Researcher: The target is a relaxase/mobilization nuclease domain-containing protein from Bacilli, possibly just one domain of it.
Target sequence: TERGKKPEKRTMSEIKLKEKNEPVWKDEIRFAIDQTMKNKKTRTYNQFCDSLKTFGIHCLNRGKNFTYELINKKKKVRSNKLGKDYEKETILHELDRRDRAYN
Starting binder, 91 residues: MDLEDFKPKSKEDFLLYMALALAYNAMNVGDESIKKEAKKFLKELEKVKKEKKKKGSKKKLKKKVKKLIARFLEKAGFFDPEDYDFYFEED

Modelled complex:
Amino acid sequence: TERGKKPEKRTMSEIKLKEKNEPVWKDEIRFAIDQTMKNKKTRTYNQFCDSLKTFGIHCLNRGKNFTYELINKKKKVRSNKLGKDYEKETILHELDRRDRAYN
Amino acid sequence: MDLEDFKPKSKEDFLLYMALALAYNAMNVGDESIKKEAKKFLKELEKVKKEKKKKGSKKKLKKKVKKLIARFLEKAGFFDPEDYDFYFEED
């Protein structure tokens, strides 16, 4: 399914998935990214990072993948481990689409 | 707050607990203005948590939590709440 489409079904579609071995802190990161991308004013990489920082998450861009860090728990995860919607390519493609549409 | 053993019983529970986690995480950011707004956000979420125990508030709970998230983002200086996609979600 296309991830650049988002809307709300991606935001909370994972609610039942907490019933198995997934750590809650990864869901915290997923939820924060979902909230960030739901805001249509998030149109650039810097805006994306600023929104995540407000939620206590650093987005580190130093290679093939983003690394998302949950600051208060000192937990890090590469973007490709969270699901396709949270991958660097997916996020940057959607932000670029939004930025071009804005102009 | 430790949510590692969290087992949501409904979509509303999951939404509320994730919002609580966001507020708590934001309180640990080094920016004092964000911490101040996160404390206000957390206080409002705790009120919603208490109201959750009342039968008549369950469908209003989702709307309240979404509005509180949008307000927090606005006060933190990142978003115009009128443009937040919250208002386009259907129950």
């Amino acid at each position: 399914t296309e991830r650049g489409k988002k809307p709300e079904k991606r935001t909370m579609s994972e609610i039942k998935l907490k019933e198995k071995n997934e750590p809650v802190w990864k869901d915290e990161i997923r939820f924060a990214i979902d909230q960030t991308m739901k805001n249509k004013k998030t149109r650039t990489y810097n805006q994306f990072c600023d929104s995540l920082k407000t939620f206590g998450i650093h987005c580190l861009n130093r290679g093939k993948n983003f690394t998302y860090e949950l600051i208060n728990k000192k937990k890090k995860v590469r973007s490709n481990k969270l699901g396709k919607d949270y991958e660097k390519e997916t996020i940057l493609h959607e932000l670029d689409r939004r930025d071009r549409a804005y102009n | 707050m430790d949510l590692e053993d969290f087992k949501p019983k409904s979509k509303e529970d999951f939404l509320l607990y994730m919002a609580l986690a966001l507020a708590y995480n934001a309180m640990n950011v080094g920016d004092e203005s964000i911490k101040k707004e996160a404390k206000k956000f957390l206080k409002e979420l705790e009120k919603v948590k208490k109201e959750k125990k009342k039968k008549g508030s369950k469908k209003k709970l989702k709307k309240k939590v979404k509005k509180l998230i949008a307000r927090f983002l606005e006060k933190a200086g990142f978003f115009d709440p009128e443009d937040y996609d919250f208002y386009f979600e259907e129950d």
All structures and binding outcomes discussed here are computed by a structure prediction model; no assay has measured any of them.
Step 1 is L15→F + M18→L, both in helix 1 of the binder. How does it fare?

Modeller: In the starting design, L15 packs on target F31, and M18 on target D27, E28 and F31. The step is predicted to be clearly beneficial, so it becomes the template. F15 stays on F31 and L18 keeps all three of M18's contacts. Elsewhere, Y17 reaches target V24, while D80 loses its salt bridge with target K41. An aromatic ring probably suits F31, though the two substitutions aren't separated.

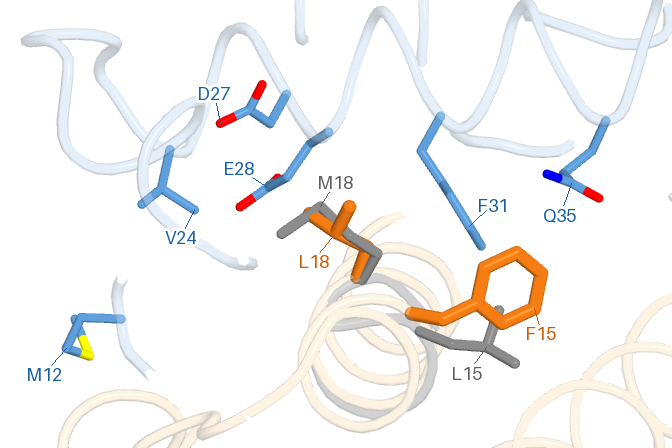
L15→F and M18→L near target D27, E28 and F31, with the old side chains gray, the new ones orange and the target blue. In every panel, a dashed line is a polar contact in that particular model; only those that persist from model to model count as bonds in the text.

Researcher: Step 2 is A19→L in helix 1 + L73→M in helix 3.

Modeller: A19 only grazes target F31; L73 packs on target F55. Together the substitutions are predicted to be strongly deleterious, and the template stays. The model no longer places the binder with confidence, so there are no new contacts to read. Leucine is bulkier than alanine and may crowd position 19, but L73→M could equally be at fault.

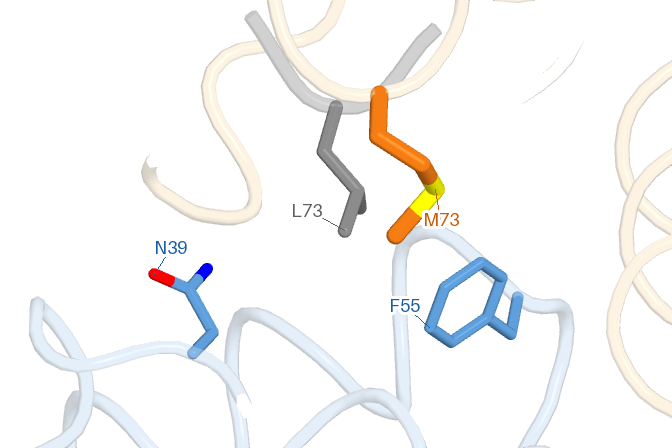
L73→M, laid onto the earlier pose, near target N39 and F55.

Researcher: Step 3 is S57→T in a loop + Y87→F in helix 4. What was each residue doing?

Modeller: S57 has no lasting contact with the target. Y87 hydrogen-bonds to target Q35 and packs on target K38. The prediction is strongly deleterious, with no trustworthy placement, and the template is unchanged. Phenylalanine lacks tyrosine's hydroxyl, so losing the bond to Q35 is a plausible cause, although S57→T came along with it.

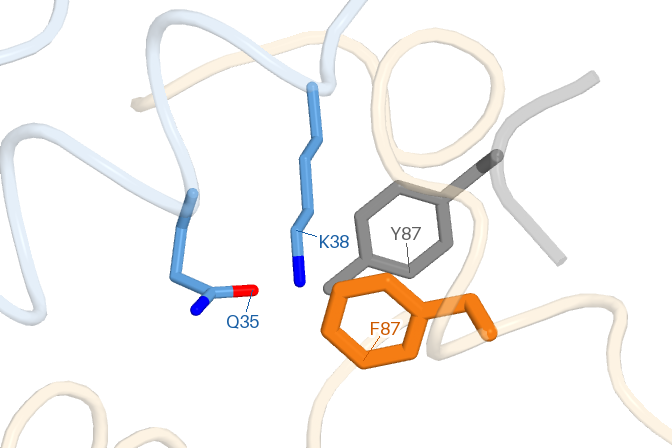
Y87→F, laid onto the earlier pose, near target Q35 and K38.

Researcher: Step 4 is K9→R in a loop + N25→S + A26→I, the last two in helix 1.

Modeller: K9 touches nothing steadily, N25 hydrogen-bonds to target E28, and A26 brushes target T54 and F55. This step, too, is predicted to be strongly deleterious; the template holds. The binder's position becomes uncertain. Serine is shorter than asparagine and isoleucine much bulkier than alanine, so either helix substitution could be responsible.

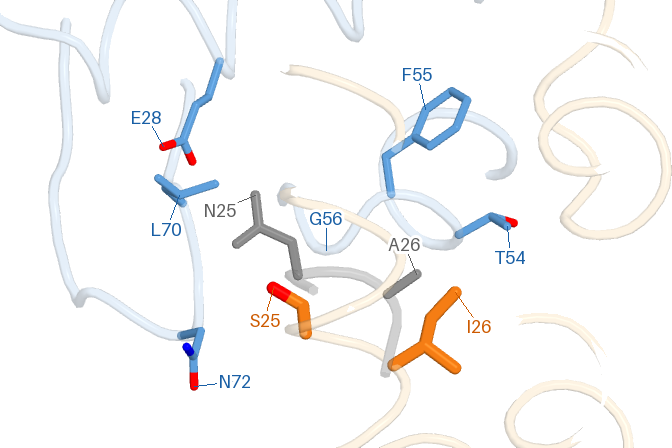
N25→S and A26→I, laid onto the earlier pose, near target E28, T54, F55 and N72.

Researcher: Step 5 is M1→Q + P8→F + E90→Q, all outside the helices.

Modeller: M1 and P8 make no steady contact with the target, and E90 only skims target K38. Even so, the set is predicted to be strongly deleterious and is dropped. No reliable binding pose emerges. The contacts don't explain it, since none of the three residues was doing much at the interface.

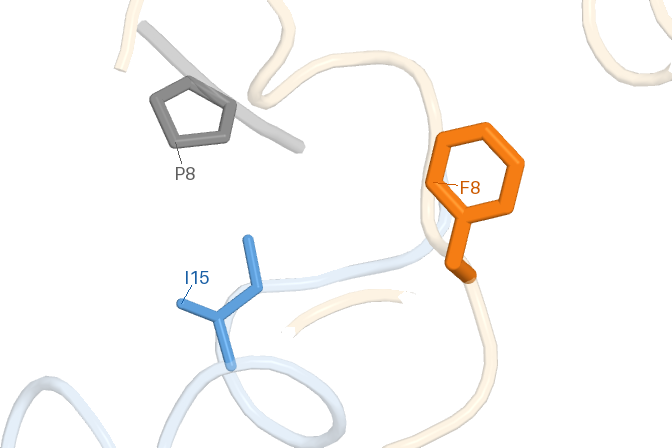
P8→F, laid onto the earlier pose, near target I15.

Researcher: Step 6 is F14→Y in helix 1 + K58→A in a loop + F72→Y in helix 3.

Modeller: F14 packs on target D27, F72 packs on target T54 and F55, and K58 is clear of the target. The step is predicted to be clearly beneficial and becomes the template. Y14 keeps D27 and adds a hydrogen bond to it. Y72 keeps its packing and hydrogen-bonds to the backbone of T54. Y87 loses its bond to Q35 in exchange. The likely gain is two hydroxyls that find partners while the rings stay, though K58→A can't be ruled out as a contributor.

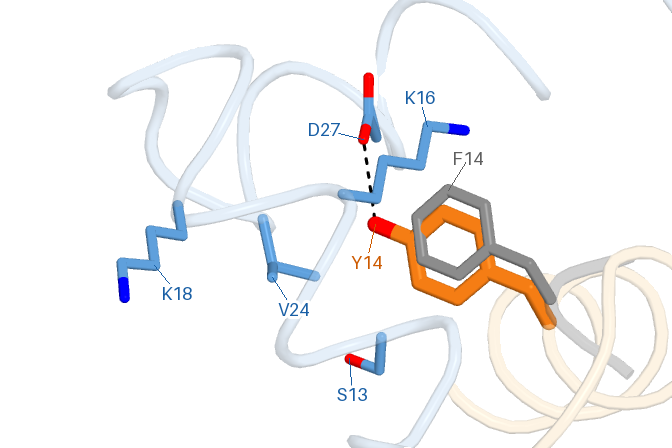
F14→Y near target V24 and D27.

Researcher: Step 7 is P8→Q + N25→Y + F78→T. Positions 8 and 78 are in loops, and 25 is in helix 1.

Modeller: N25 hydrogen-bonds to target E28 and N72 and packs on L70. F78 packs on target D50; P8 still has no steady contact. The step is predicted to be strongly deleterious, and the template stays. The model can't settle on a pose. Tyrosine is far larger than asparagine, and threonine much smaller than phenylalanine, so both contact positions are suspects.

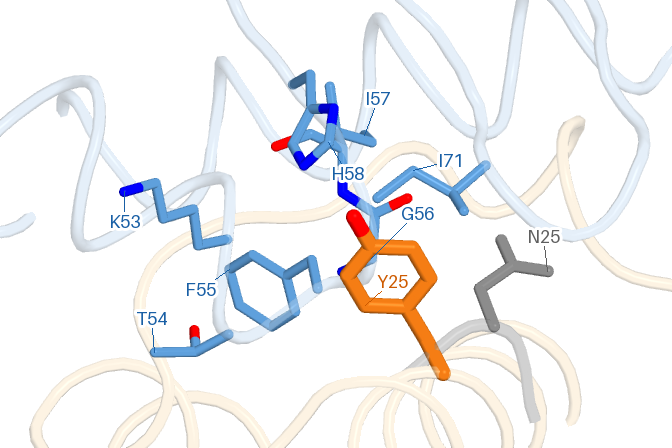
N25→Y, laid onto the earlier pose, near target T54, F55, G56 and I71.

Researcher: Step 8 is I69→S in helix 3 + D83→S + D85→R in helix 4.

Modeller: I69 packs on target F31 and Q35, D83 packs on target K40, and D85 has no steady contact. The prediction is strongly deleterious, so nothing carries forward. The binder shifts: S69 merely grazes F31 and Q35, and neither S83 nor R85 holds the target. Small, polar serine probably offers F31 too little, but the share of each substitution is unknown.

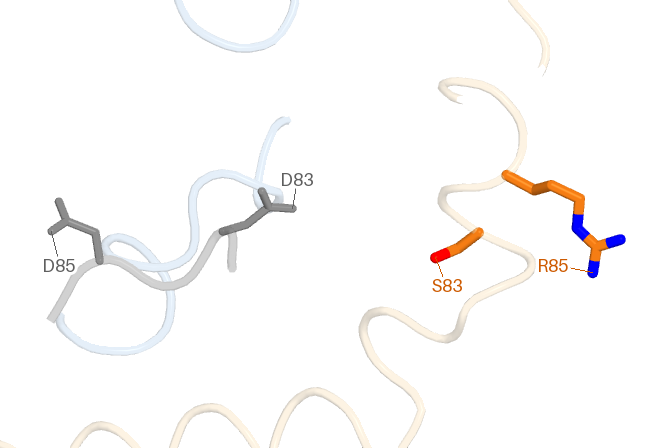
D83→S and D85→R, with the old binder laid onto the new pose and no target residue close enough to be drawn.

Researcher: Step 9 is P8→A + A26→G + V29→G. Two glycines in helix 1?

Modeller: Yes. A26 packs on target F55, V29 skims K53, G56 and I71, and P8 is still free of the target. The step is predicted to be clearly beneficial and becomes the template. G26 and G29 touch the target only lightly, and A8 grazes M12. Around them, Y17 gains a hydrogen bond to target E28, Y87 regains its bond to Q35, and F86 packs on K40. Glycine usually loosens a helix, so the benefit may come from less bulk near F55 and G56.

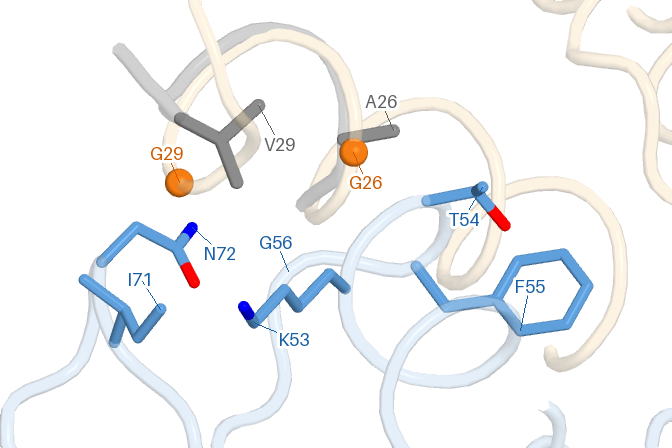
A26→G and V29→G near target K53, T54, F55, G56 and I71.

Researcher: Step 10 is N25→Q in helix 1 + D31→E + F79→M, the last two in loops.

Modeller: N25 has its bonds to target E28 and N72, D31 brushes K53, and F79 packs on N39. The set is predicted to be strongly deleterious; the template remains. The pose shifts, all three new residues lose steady contact, and Y17 loses its bond to E28. Glutamine carries the same amide on a longer side chain, so length may matter at 25.

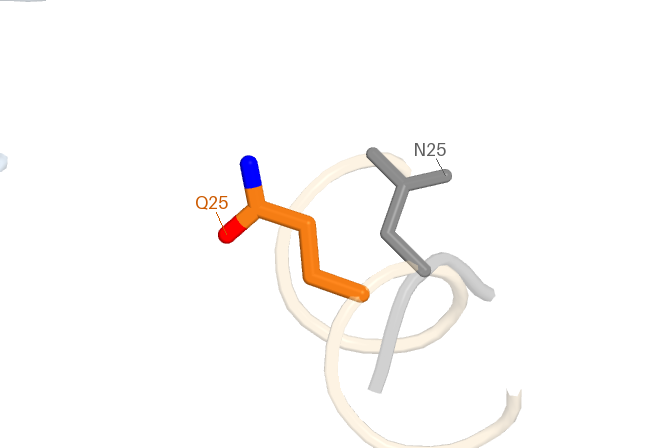
N25→Q, with the old binder laid onto the new pose and no target residue close enough to be drawn.

Researcher: Step 11 is N28→A + G29→V in helix 1 + Y87→D in helix 4.

Modeller: N28 packs on target N72, and G29 grazes G56, I71 and N72. Y87 bonds to Q35 and packs on K38, and its backbone also hydrogen-bonds to K38. This is predicted to be strongly deleterious and isn't kept. A28 still packs on N72 and V29 still grazes the target, but D87 holds nothing and the pose moves. Aspartate's charge is opposite to K38's, yet it apparently doesn't replace the larger tyrosine.

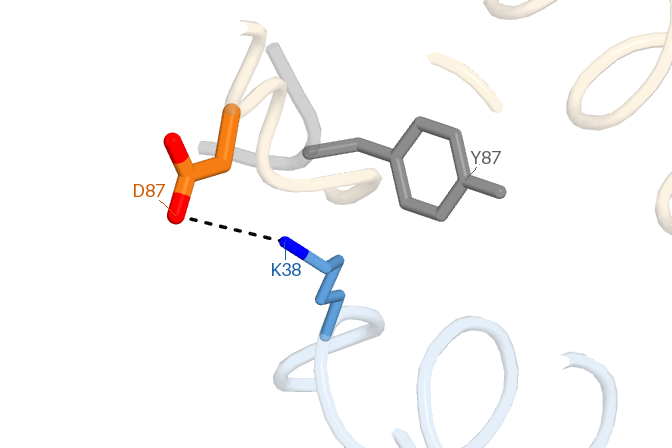
Y87→D, with the old binder laid onto the new pose, near target K38.

Researcher: Step 12 is A21→L + G26→A in helix 1 + F78→I in a loop.

Modeller: A21 packs on target E28 and G26 lightly touches T54, F55 and G56. F78 packs on D50 and T54, with a backbone hydrogen bond to N39. The prediction is strongly deleterious, and the template stands. L21 keeps E28, A26 packs on F55, and I78 packs on D50, S51 and T54. But Y17 loses both V24 and its bond to E28, and F86 loses K40. Added bulk in helix 1 may have displaced those neighbors.

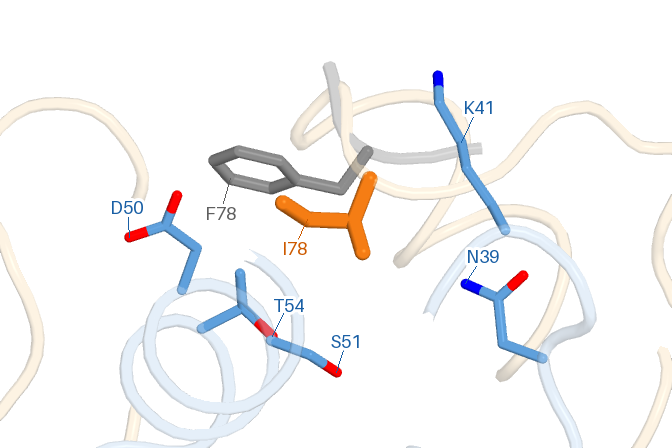
F78→I near target N39, D50, S51 and T54.

Researcher: Step 13 is G26→A again, this time + F41→W in helix 2.

Modeller: G26 has its light contacts with T54, F55 and G56; F41 has none that last. The pair is predicted to be strongly deleterious and is set aside, with no confident arrangement at the interface. The contacts don't say why. Any effect of W41 would have to be indirect.

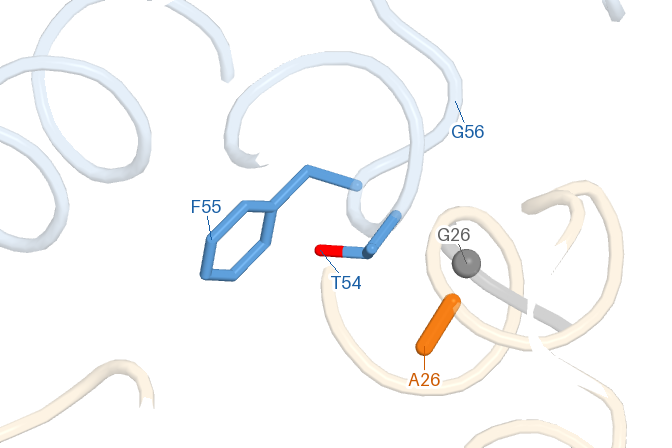
G26→A near target T54, F55 and G56.

Researcher: Step 14 is G26→A + I69→L in helix 3.

Modeller: I69 packs on target F31 and Q35. The pair is predicted to be deleterious, plainly but not drastically, so the template stays. A26 packs on F55, while L69 only brushes F31 and Q35, and Y72 loses both its bond to T54's backbone and its packing there. Leucine is as large and greasy as isoleucine, so a difference in branching may matter, if position 69 is the cause.

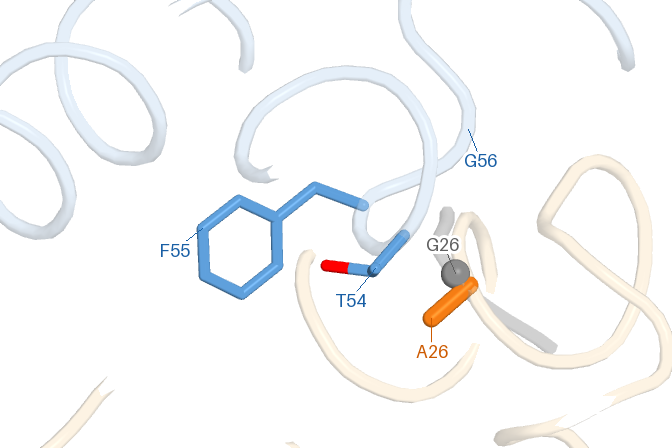
G26→A, in the step that also carries I69→L, near target T54, F55 and G56.

Researcher: Step 15 is K11→A + L22→Y in helix 1 + G77→E in a loop.

Modeller: L22 packs on target F31, A32 and F55, G77's backbone hydrogen-bonds to K41, and K11 has no steady contact. The step is predicted to be strongly deleterious, and the template is kept. The binder's placement is lost. Tyrosine is larger and more polar than leucine, a likely poor match for that greasy patch, though G77→E may also contribute.

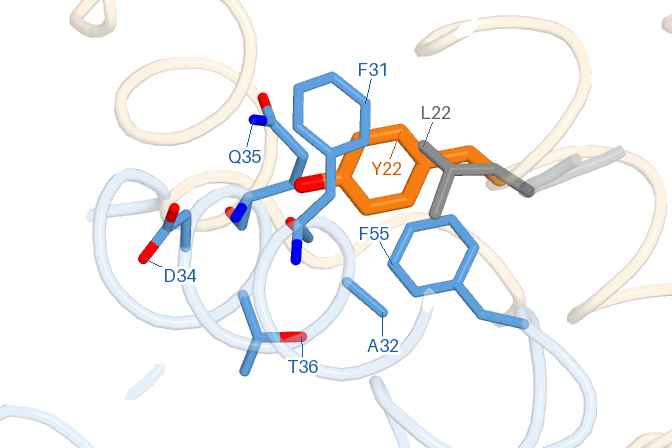
L22→Y, laid onto the earlier pose, near target F31, A32 and F55.

Researcher: Step 16 is S10→F in a loop + Y14→S in helix 1 + D83→W in helix 4.

Modeller: S10 grazes target M12, Y14 packs on V24 and D27 and hydrogen-bonds to D27, and D83 packs on K40. The prediction is strongly deleterious; the template doesn't change. No dependable pose results. Serine lacks tyrosine's ring and reach, and tryptophan lacks aspartate's charge beside K40, so more than one loss is possible.

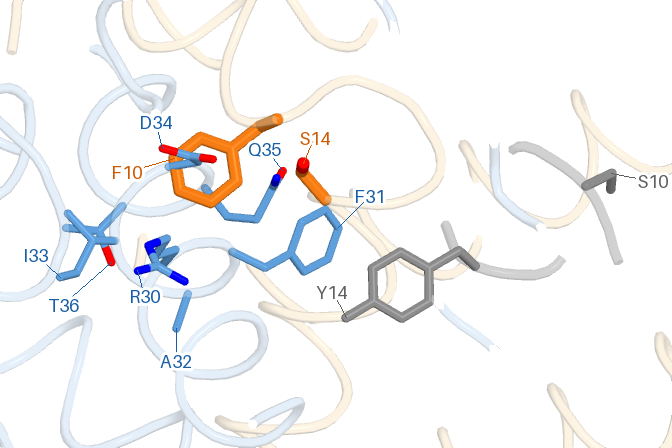
Y14→S and S10→F, laid onto the earlier pose, near target F31, D34 and Q35.

Researcher: Step 17 is Y14→S + Y72→S + F78→I.

Modeller: Y14 has its contacts with V24 and D27. Y72 packs on T54 and F55 and bonds to T54's backbone, and F78 packs on D50 and T54. All three together are predicted to be strongly deleterious, leaving the template as it was. The model finds no convincing pose. Two aromatic rings vanish at once, which probably strips away much of the packing.

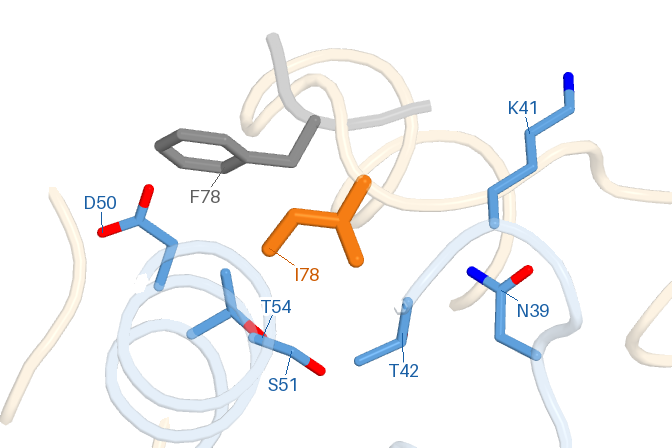
F78→I near target N39, D50, S51 and T54.

Researcher: Step 18 is K66→E in helix 3 + F78→Y in a loop + F86→E in helix 4.

Modeller: K66 sits near target K38, like charge facing like. F78 has its contacts with D50, T54 and N39, and F86 packs on K40. The step is predicted to be neutral, so the template is retained. E66 forms a salt bridge with K38, but Y78 and E86 lose steady contact, and Y87 lets go of both Q35 and K38. The better charge match may be offset by those losses.

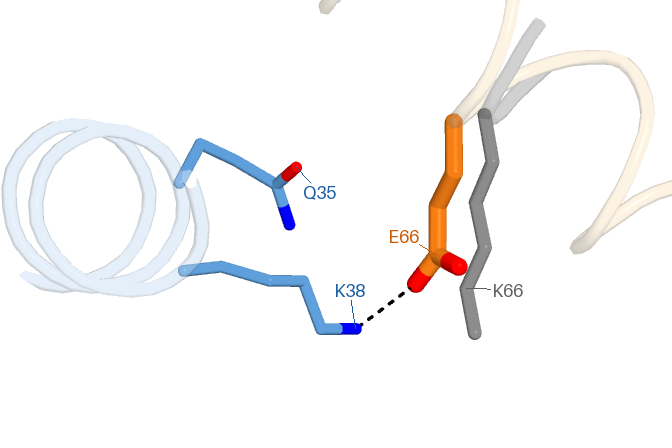
K66→E near target Q35 and K38.

Researcher: Which design ends up best?

Modeller: The template from step 9. It combines the substitutions of steps 1, 6 and 9, and is predicted to be far better than the starting design.
Final sequence: MDLEDFKAKSKEDYFLYLALALAYNGMNGGDESIKKEAKKFLKELEKVKKEKKKKGSAKKLKKKVKKLIARYLEKAGFFDPEDYDFYFEED

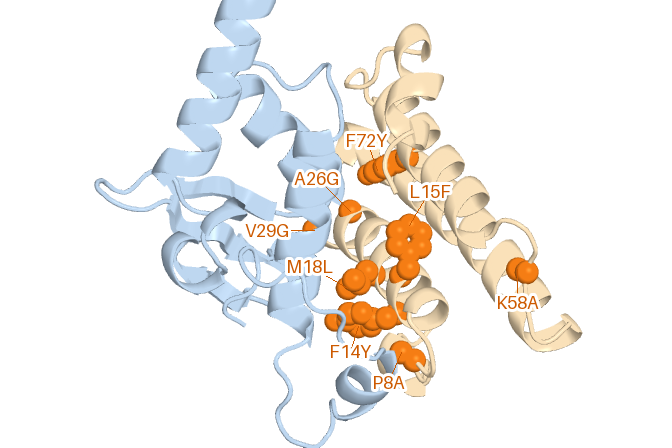
The whole complex, target pale blue and binder pale orange, with side chains that differ from the start shown as orange spheres.

Researcher: What does this target want from a binder?

Modeller: The predictions favor a greasy, partly aromatic helix 1 against target F31: F15, L18 and L22, with I69 from helix 3 alongside. Tyrosine looks best at 14 and 72, where a ring packs and a hydroxyl bonds to D27 or to T54's backbone; serine there coincides with large losses. Asparagine fits 25, between E28 and N72. Serine, tyrosine and glutamine all fare badly there, though always in company.

Near F55 and G56, small residues are favored. Glycine at 26 arrives in a beneficial step, and every step restoring alanine is deleterious, but none tests it alone. Y87 is worth keeping for Q35 and K38, with some doubt, since step 18 loses those contacts and stays neutral. F78 also seems better left alone: threonine and isoleucine appear only in deleterious steps, tyrosine only in a neutral one.

Around K38, K40 and K41, avoid adding positive charge. Glutamate at 66 gains a salt bridge and merits a test by itself. Above all, avoid extra bulk along helix 1 and polar replacements for its greasy contacts.